Minibinder swaps against Emericella nidulans two-component system protein A

The target is the response regulatory domain of two-component system protein A from Emericella nidulans.

Target sequence: HVLLVEDNIVNHTVMLKLLHTIGFQRIDGAWNGAEAVRMVRQKPLSYDIILMDVSMPVLDGLAATEQIRDMGLTMPIIAITGNAMKGDAETYIAQGMDDCICKPVHRDQLLRVLWKWF

Starting binder: SPEVARRIRALREKLRRRVERMARAIEQFARDMAEAGMSPDQVRRIYEMMMRGLPAYAERISERIDALERALN

Predicted structure:
Amino acid sequence: HVLLVEDNIVNHTVMLKLLHTIGFQRIDGAWNGAEAVRMVRQKPLSYDIILMDVSMPVLDGLAATEQIRDMGLTMPIIAITGNAMKGDAETYIAQGMDDCICKPVHRDQLLRVLWKWF
Amino acid sequence: SPEVARRIRALREKLRRRVERMARAIEQFARDMAEAGMSPDQVRRIYEMMMRGLPAYAERISERIDALERALN
């Protein structure tokens, strides 16, 4: 069961397609960090992995990740970022994220990263 | 490098503090389930499952910190 958190309609649609193509059947979508936190709080043990866009404007992915970890939840949270060139691994580790994927997201990259967690 | 060592130490300390906060949150979640009427056996089972996840999580993030340290050195 995957939670995809992405506020851009085009990116959201592309990611859903990629996830379905590689075999994921149970995918929920959230459009911002606040919605993602609410969905996780309602069913804290439902999600096996979270794909989190870290540039969202309402409650950014870093703040949402911190809130989800502050619920005591340990599912993998994978950052989706457009800003990989800054060596942001230190930042994502500091906020409690397990891995990152740089935009644009391609099928092979998505498979390699997700394979680590399954 | 002294700067790298300081940065890595800060990350390890953040992880330690986060795991402690997560453990306290699990304890509060277990109390909340009991107050909502969940049976004691169910509460204990979920509590134990969540608590068991903390060492695995800490190990995963610690491995990422170790890899970052190697990359910066």
């Amino acid at each position: 069961h995957v939670l995809l958190v992405e506020d851009n309609i085009v990116n959201h649609t592309v990611m859903l397609k990629l996830l379905h193509t590689i075999g994921f059947q149970r995918i929920d979508g959230a459009w911002n960090g606040a919605e993602a936190v609410r969905m996780v709080r309602q069913k804290p043990l439902s999600y096996d992995i979270i794909l989190m866009d870290v540039s969202m404007p309402v409650l950014d992915g870093l703040a949402a990740t911190e809130q989800i970890r502050d619920m005591g939840l340990t599912m993998p949270i994978i950052a989706i970022t457009g800003n990989a060139m800054k060596g942001d691994a230190e930042t994502y580790i500091a906020q409690g994220m397990d891995d990152c994927i740089c935009k644009p997201v391609h099928r092979d990259q998505l498979l390699r990263v997700l394979w680590k967690w399954f | 490098s002294p700067e790298v060592a300081r940065r890595i130490r800060a990350l390890r300390e953040k992880l330690r503090r986060r795991v402690e906060r997560m453990a306290r949150a699990i304890e509060q979640f277990a109390r909340d389930m009991a107050e909502a009427g969940m049976s004691p056996d169910q509460v204990r089972r979920i509590y134990e499952m969540m608590m068991r996840g903390l060492p695995a999580y800490a190990e995963r993030i610690s491995e990422r910190i170790d890899a970052l340290e190697r990359a910066l050195n």

Every structure and outcome here comes from computation, and none from a lab measurement.

Round 1. M50S ranks worse than the starting binder, which stays the parent. In the binder's second helix, M50 rests against target L45. Serine hardly reaches that leucine, and the neighboring binder M49 loses its hold on it too. This hydrophobic spot probably needs a longer, greasier side chain.

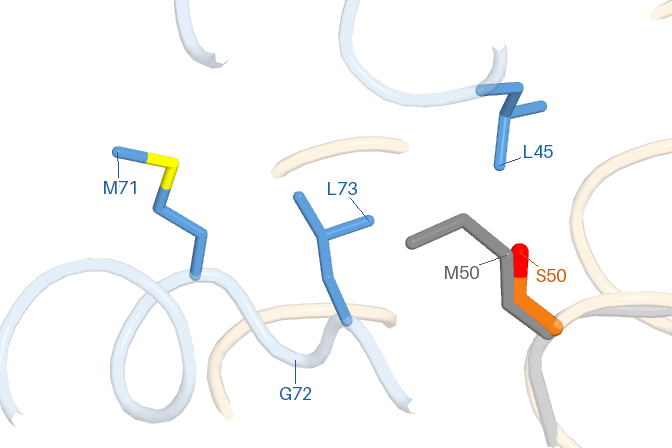
M50S near target L45, M71, G72 and L73, with the old side chain gray, the new one orange and target residues blue. The close-ups each come from a single predicted structure, whose polar contacts are dashed; the description keeps to bonds found in a majority of the models.

Round 2. With R18H, I46W and Y57D together, predicted binding is far weaker, and no reliable pose emerges. In the parent, binder R18 lies against target R69, Q95 and G96 and hydrogen bonds to the A94 backbone. Binder Y57 covers target R69 and T74, while I46 only grazes target L45. Shortening two well-connected side chains is a plausible cause, but the swaps can't be separated.

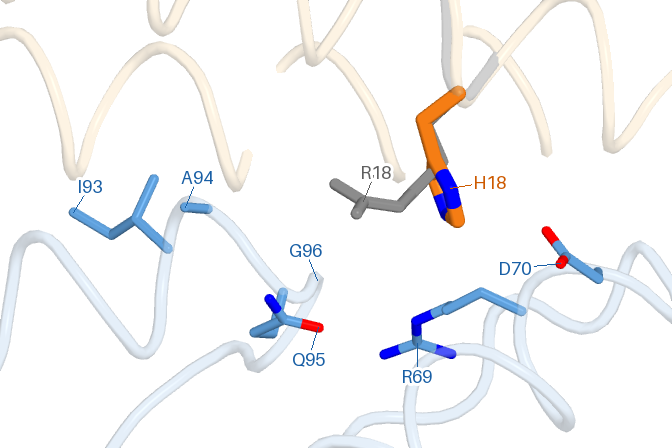
R18H, overlaid on the parent's pose, near target R69, A94, Q95 and G96.

Round 3. R7M is predicted to bind more weakly. Early in the first helix, binder R7 forms a salt bridge with target E90. Methionine still touches the glutamate but has no charge to offer it, which suggests that the charge pairing is what counts.

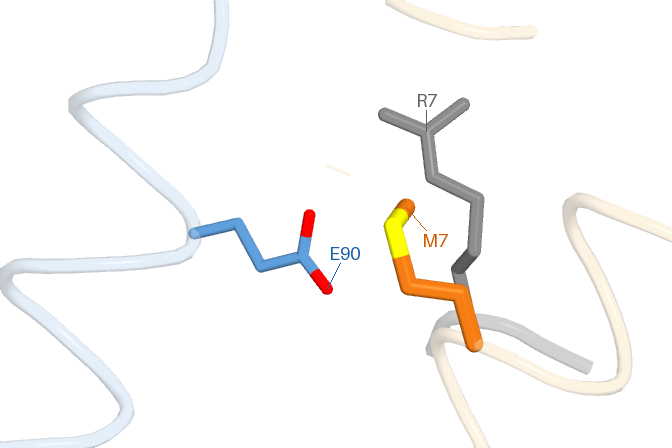
R7M beside target E90.

Round 4. R60L ranks below the parent. Binder R60, in the second helix, pairs with target D98, hydrogen bonds to the T74 backbone and leans on W117, though it also sits near the like-charged R69. The leucine variant's placement is too uncertain to read. A purely hydrophobic side chain may be a poor match for such polar surroundings.

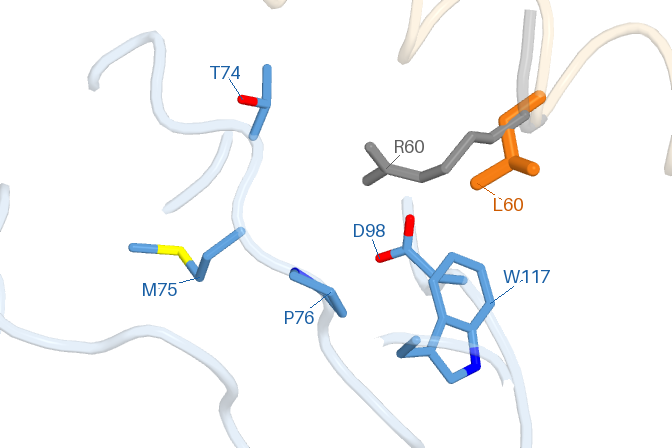
R60L among target T74, P76, D98 and W117.

Round 5. Combining K14R, M50R and R64E weakens predicted binding. Binder R14 adds a hydrogen bond to the target A94 backbone, and R50 moves from target L45 to P44 and L73. E64 keeps target I93 but loses the packing and backbone hydrogen bond with D98, whose negative charge may repel it. Binder R18 and F29 also let go of target Q95 and P44, respectively, so there are several suspects.

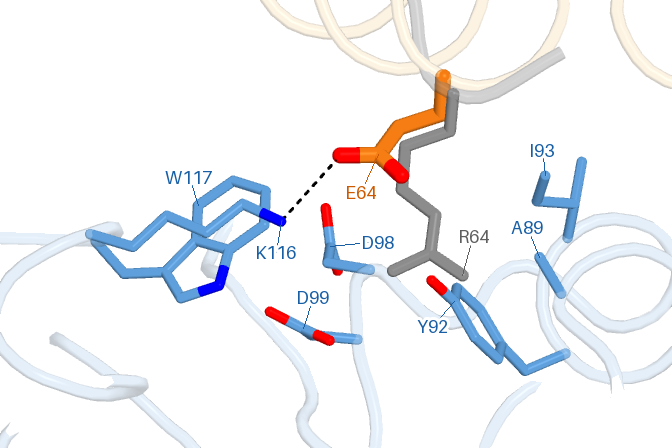
R64E near target I93, D98, D99 and K116.

Round 6. L11W plus F29I ranks worse, with no dependable pose. In the parent's first helix, L11 fits against target E90, I93 and A94, and F29 meets target P44. Tryptophan could be too bulky for the first site, or isoleucine too short for the second.

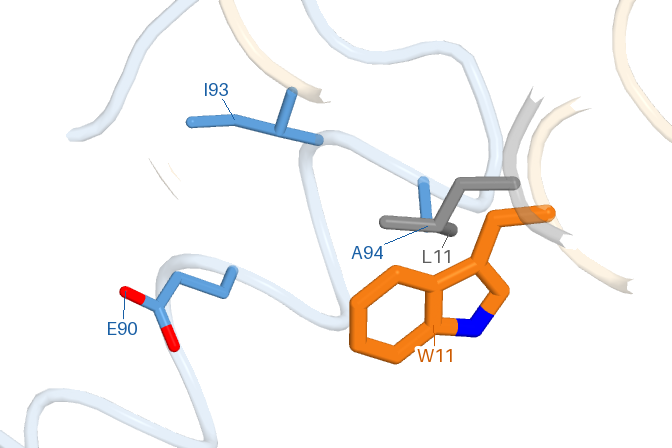
L11W next to target E90, I93 and A94.

Round 7. The set L11F, R21E and M22L is predicted to bind far more weakly. Binder R21 normally makes a salt bridge with target D70, and M22 lies across target R69 and G72. Glutamate would put acid against acid, while the other swaps bring a ring to position 11 and a branch to 22. Without a trustworthy pose, those remain guesses about the cause.

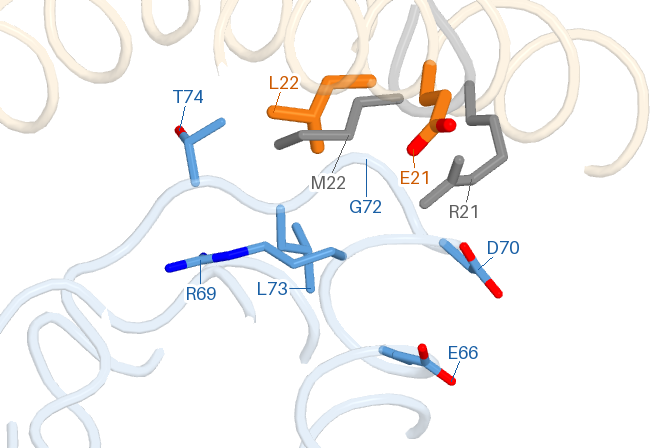
M22L and R21E near target E66, R69, D70 and G72.

Round 8. R21M, I46V and R60E rank far below the parent and leave the binding pose unresolved. These swaps remove the arginines that pair with target D70 and D98, and put an acid where it could repel D98. That seems likelier to matter than trimming binder I46, which had little contact to lose.

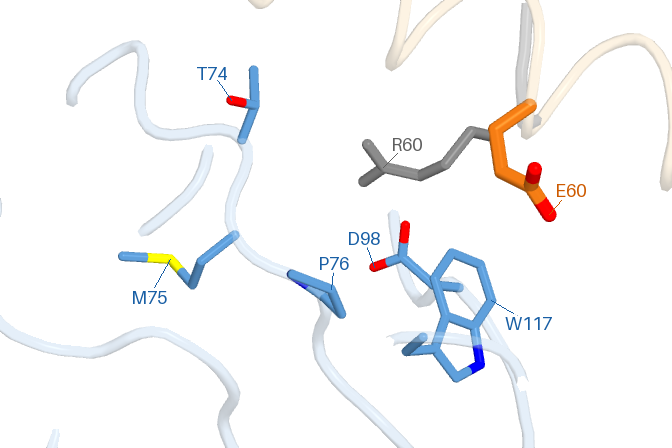
R60E among target T74, P76, D98 and W117.

Round 9. R18K, R60F and R64H also give much weaker predicted binding, again without a credible pose. All three binder arginines hydrogen bond to the target backbone, at A94, T74 and D98 respectively. Even lysine, which keeps the charge, lacks arginine's flat head with its several donors. No single swap can be blamed.

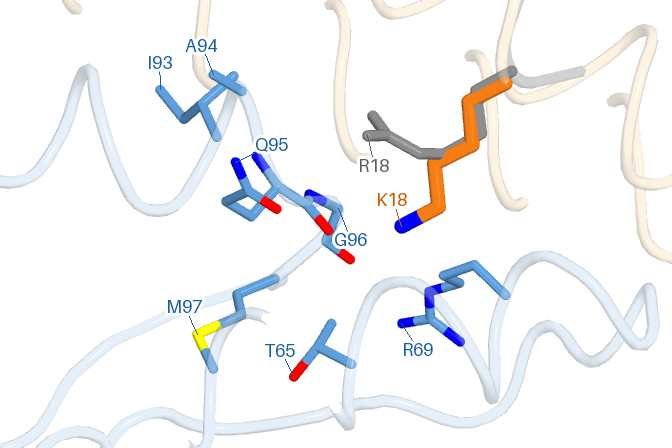
R18K, overlaid on the parent's pose, near target R69, A94, Q95 and G96.

Round 10. M50I with L68F ranks worse, so the starting binder is still the parent. Binder I50 keeps touching target L45, and F68 meets target E90 and I93 just as leucine did. The contacts don't explain the drop.

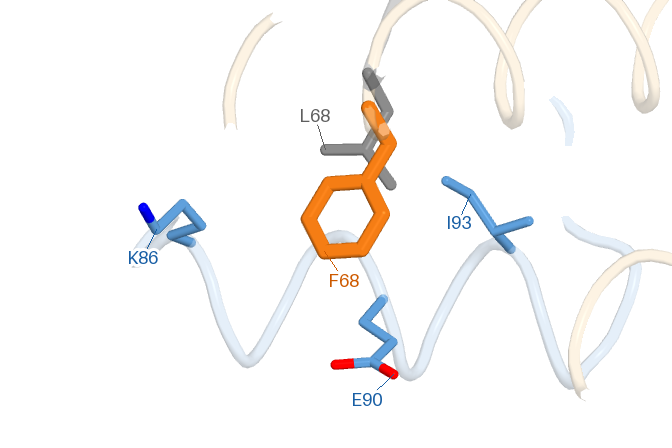
L68F near target K86, E90 and I93.

Round 11. F29Y and Y57F together are predicted to bind more tightly, and this becomes the parent. One ring gains a hydroxyl and the other loses one. Binder Y29 stays on target P44. F57 still covers target R69 and T74 but gives up hydrogen bonds to R69 and the G96 backbone, and binder R18 also slips off G96. Those bonds look dispensable, though either swap could be behind the gain.

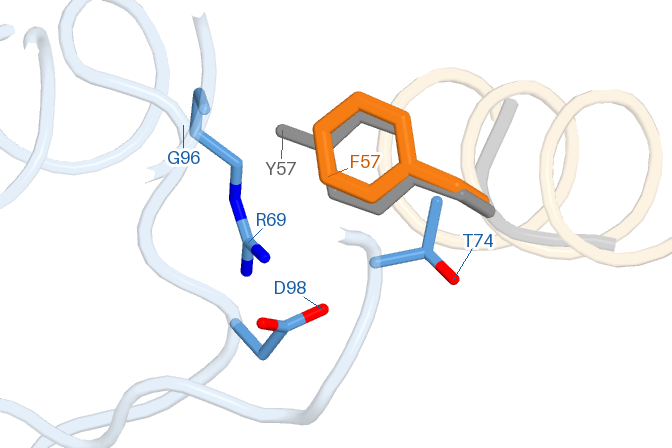
Y57F among target R69, T74, G96 and D98.

Round 12. R60N leaves the ranking about level and isn't kept. Asparagine retains only the contact with target W117, while binder F57 picks up target G96. Losing the bonds to target D98 and T74 may be offset by removing a positive charge near target R69. Set beside round 4, on the earlier parent, this hints that polarity matters more here than the salt bridge.

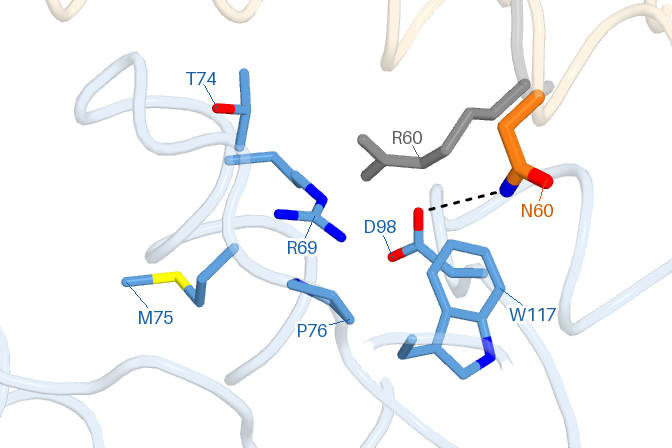
R60N near target R69, T74, D98 and W117.

Round 13. For R21E, M22S and R64E, the ranking is far worse and the pose unreliable. Binder R21 paired with target D70, and R64 lay against I93 and D98 while hydrogen bonding to the M97 backbone. Both swaps would bring glutamate toward an aspartate, and serine would remove most of binder M22's cover over target R69 and G72. Repulsion and lost packing may both contribute.

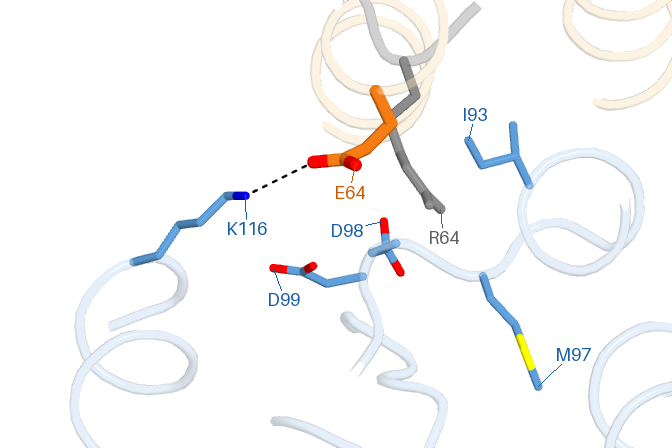
R64E near target I93, M97, D98 and D99.

Round 14. E20Q, G53N and A71E rank better and are all carried forward. Binder G53 only brushed target T74, whereas asparagine has a side chain to settle against it. Binder positions 20 and 71 make no lasting target contact before or after. The added packing is the visible change, but replacing glycine could also steady the helix, and the other swaps may help indirectly.

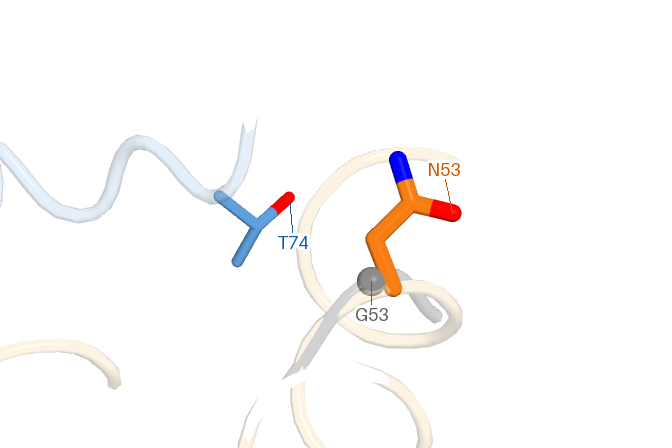
G53N beside target T74.

Round 15. I61T tightens predicted binding, making it the next parent. Binder I61 pressed against target D98, while threonine leaves that contact and only skims target I93. Binder L11 and L68 lose their contacts with I93 as well. Taking a hydrophobic group off an aspartate may help, but the contacts alone don't account for the improvement.

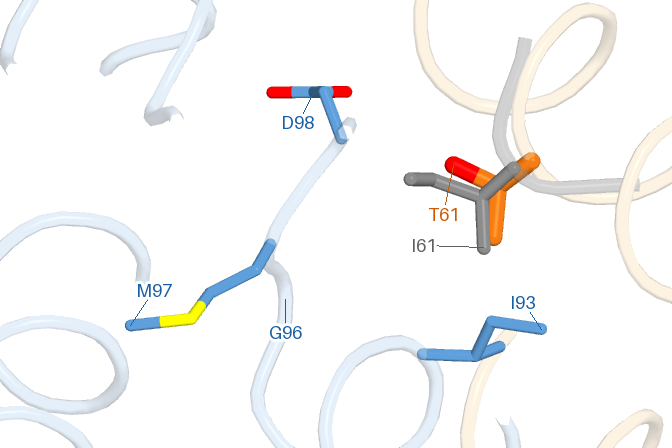
I61T near target I93, G96, M97 and D98.

Round 16. I26L, N53Y and E71R rank worse and are dropped. Binder L26 and Y53 keep their respective partners, target G72 and T74, and R71 just reaches target K86 and A89. Binder R45 gains target L45, but M50 loses it and Y29 leaves target P44. Loosening at that end of the interface may be the cost.

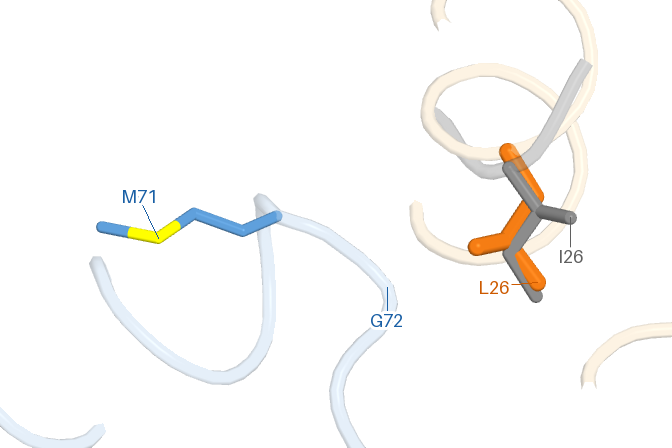
I26L beside target M71 and G72.

The best design is the one from round 15. It carries E20Q, F29Y, G53N, Y57F, I61T and A71E, has a confidently modelled interface and ranks far better than the start.

Final binder: SPEVARRIRALREKLRRRVQRMARAIEQYARDMAEAGMSPDQVRRIYEMMMRNLPAFAERTSERIDALERELN

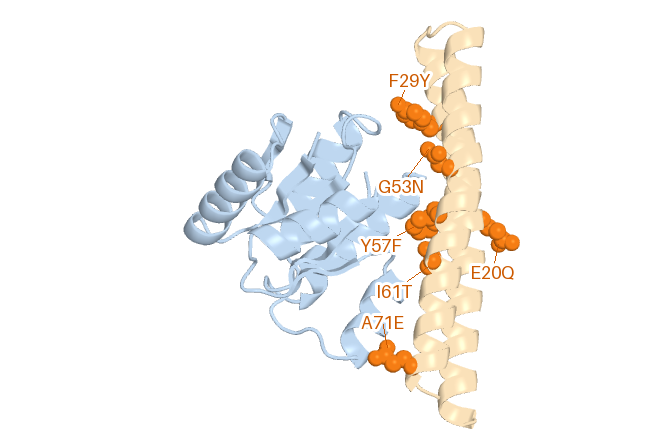
The final complex, with the target pale blue, the binder pale orange and side chains that differ from the start as orange spheres.

For this target, the predictions favor positive binder side chains facing its acids: R7 at E90, R21 at D70 and R64 at D98, with R18 bonding to the target's A94 backbone. Only R7 was tested alone. Position 60 appears to need polarity, with arginine or asparagine both serving.

They also favor hydrophobic packing from binder L11 on target A94, M22 and I26 on G72, and M49 and M50 on L45. Aromatic rings suit binder position 29, on target P44, and position 57, over target R69 and T74. Smaller polar residues fit at 53, beside target T74, and at 61, where threonine outranks isoleucine.

The clearest things to avoid are methionine at 7, serine at 50 and leucine at 60. Acids at 21, 57, 60 or 64 and bulky rings at 11 or 68 also look unfavorable, though each was only tried alongside other swaps.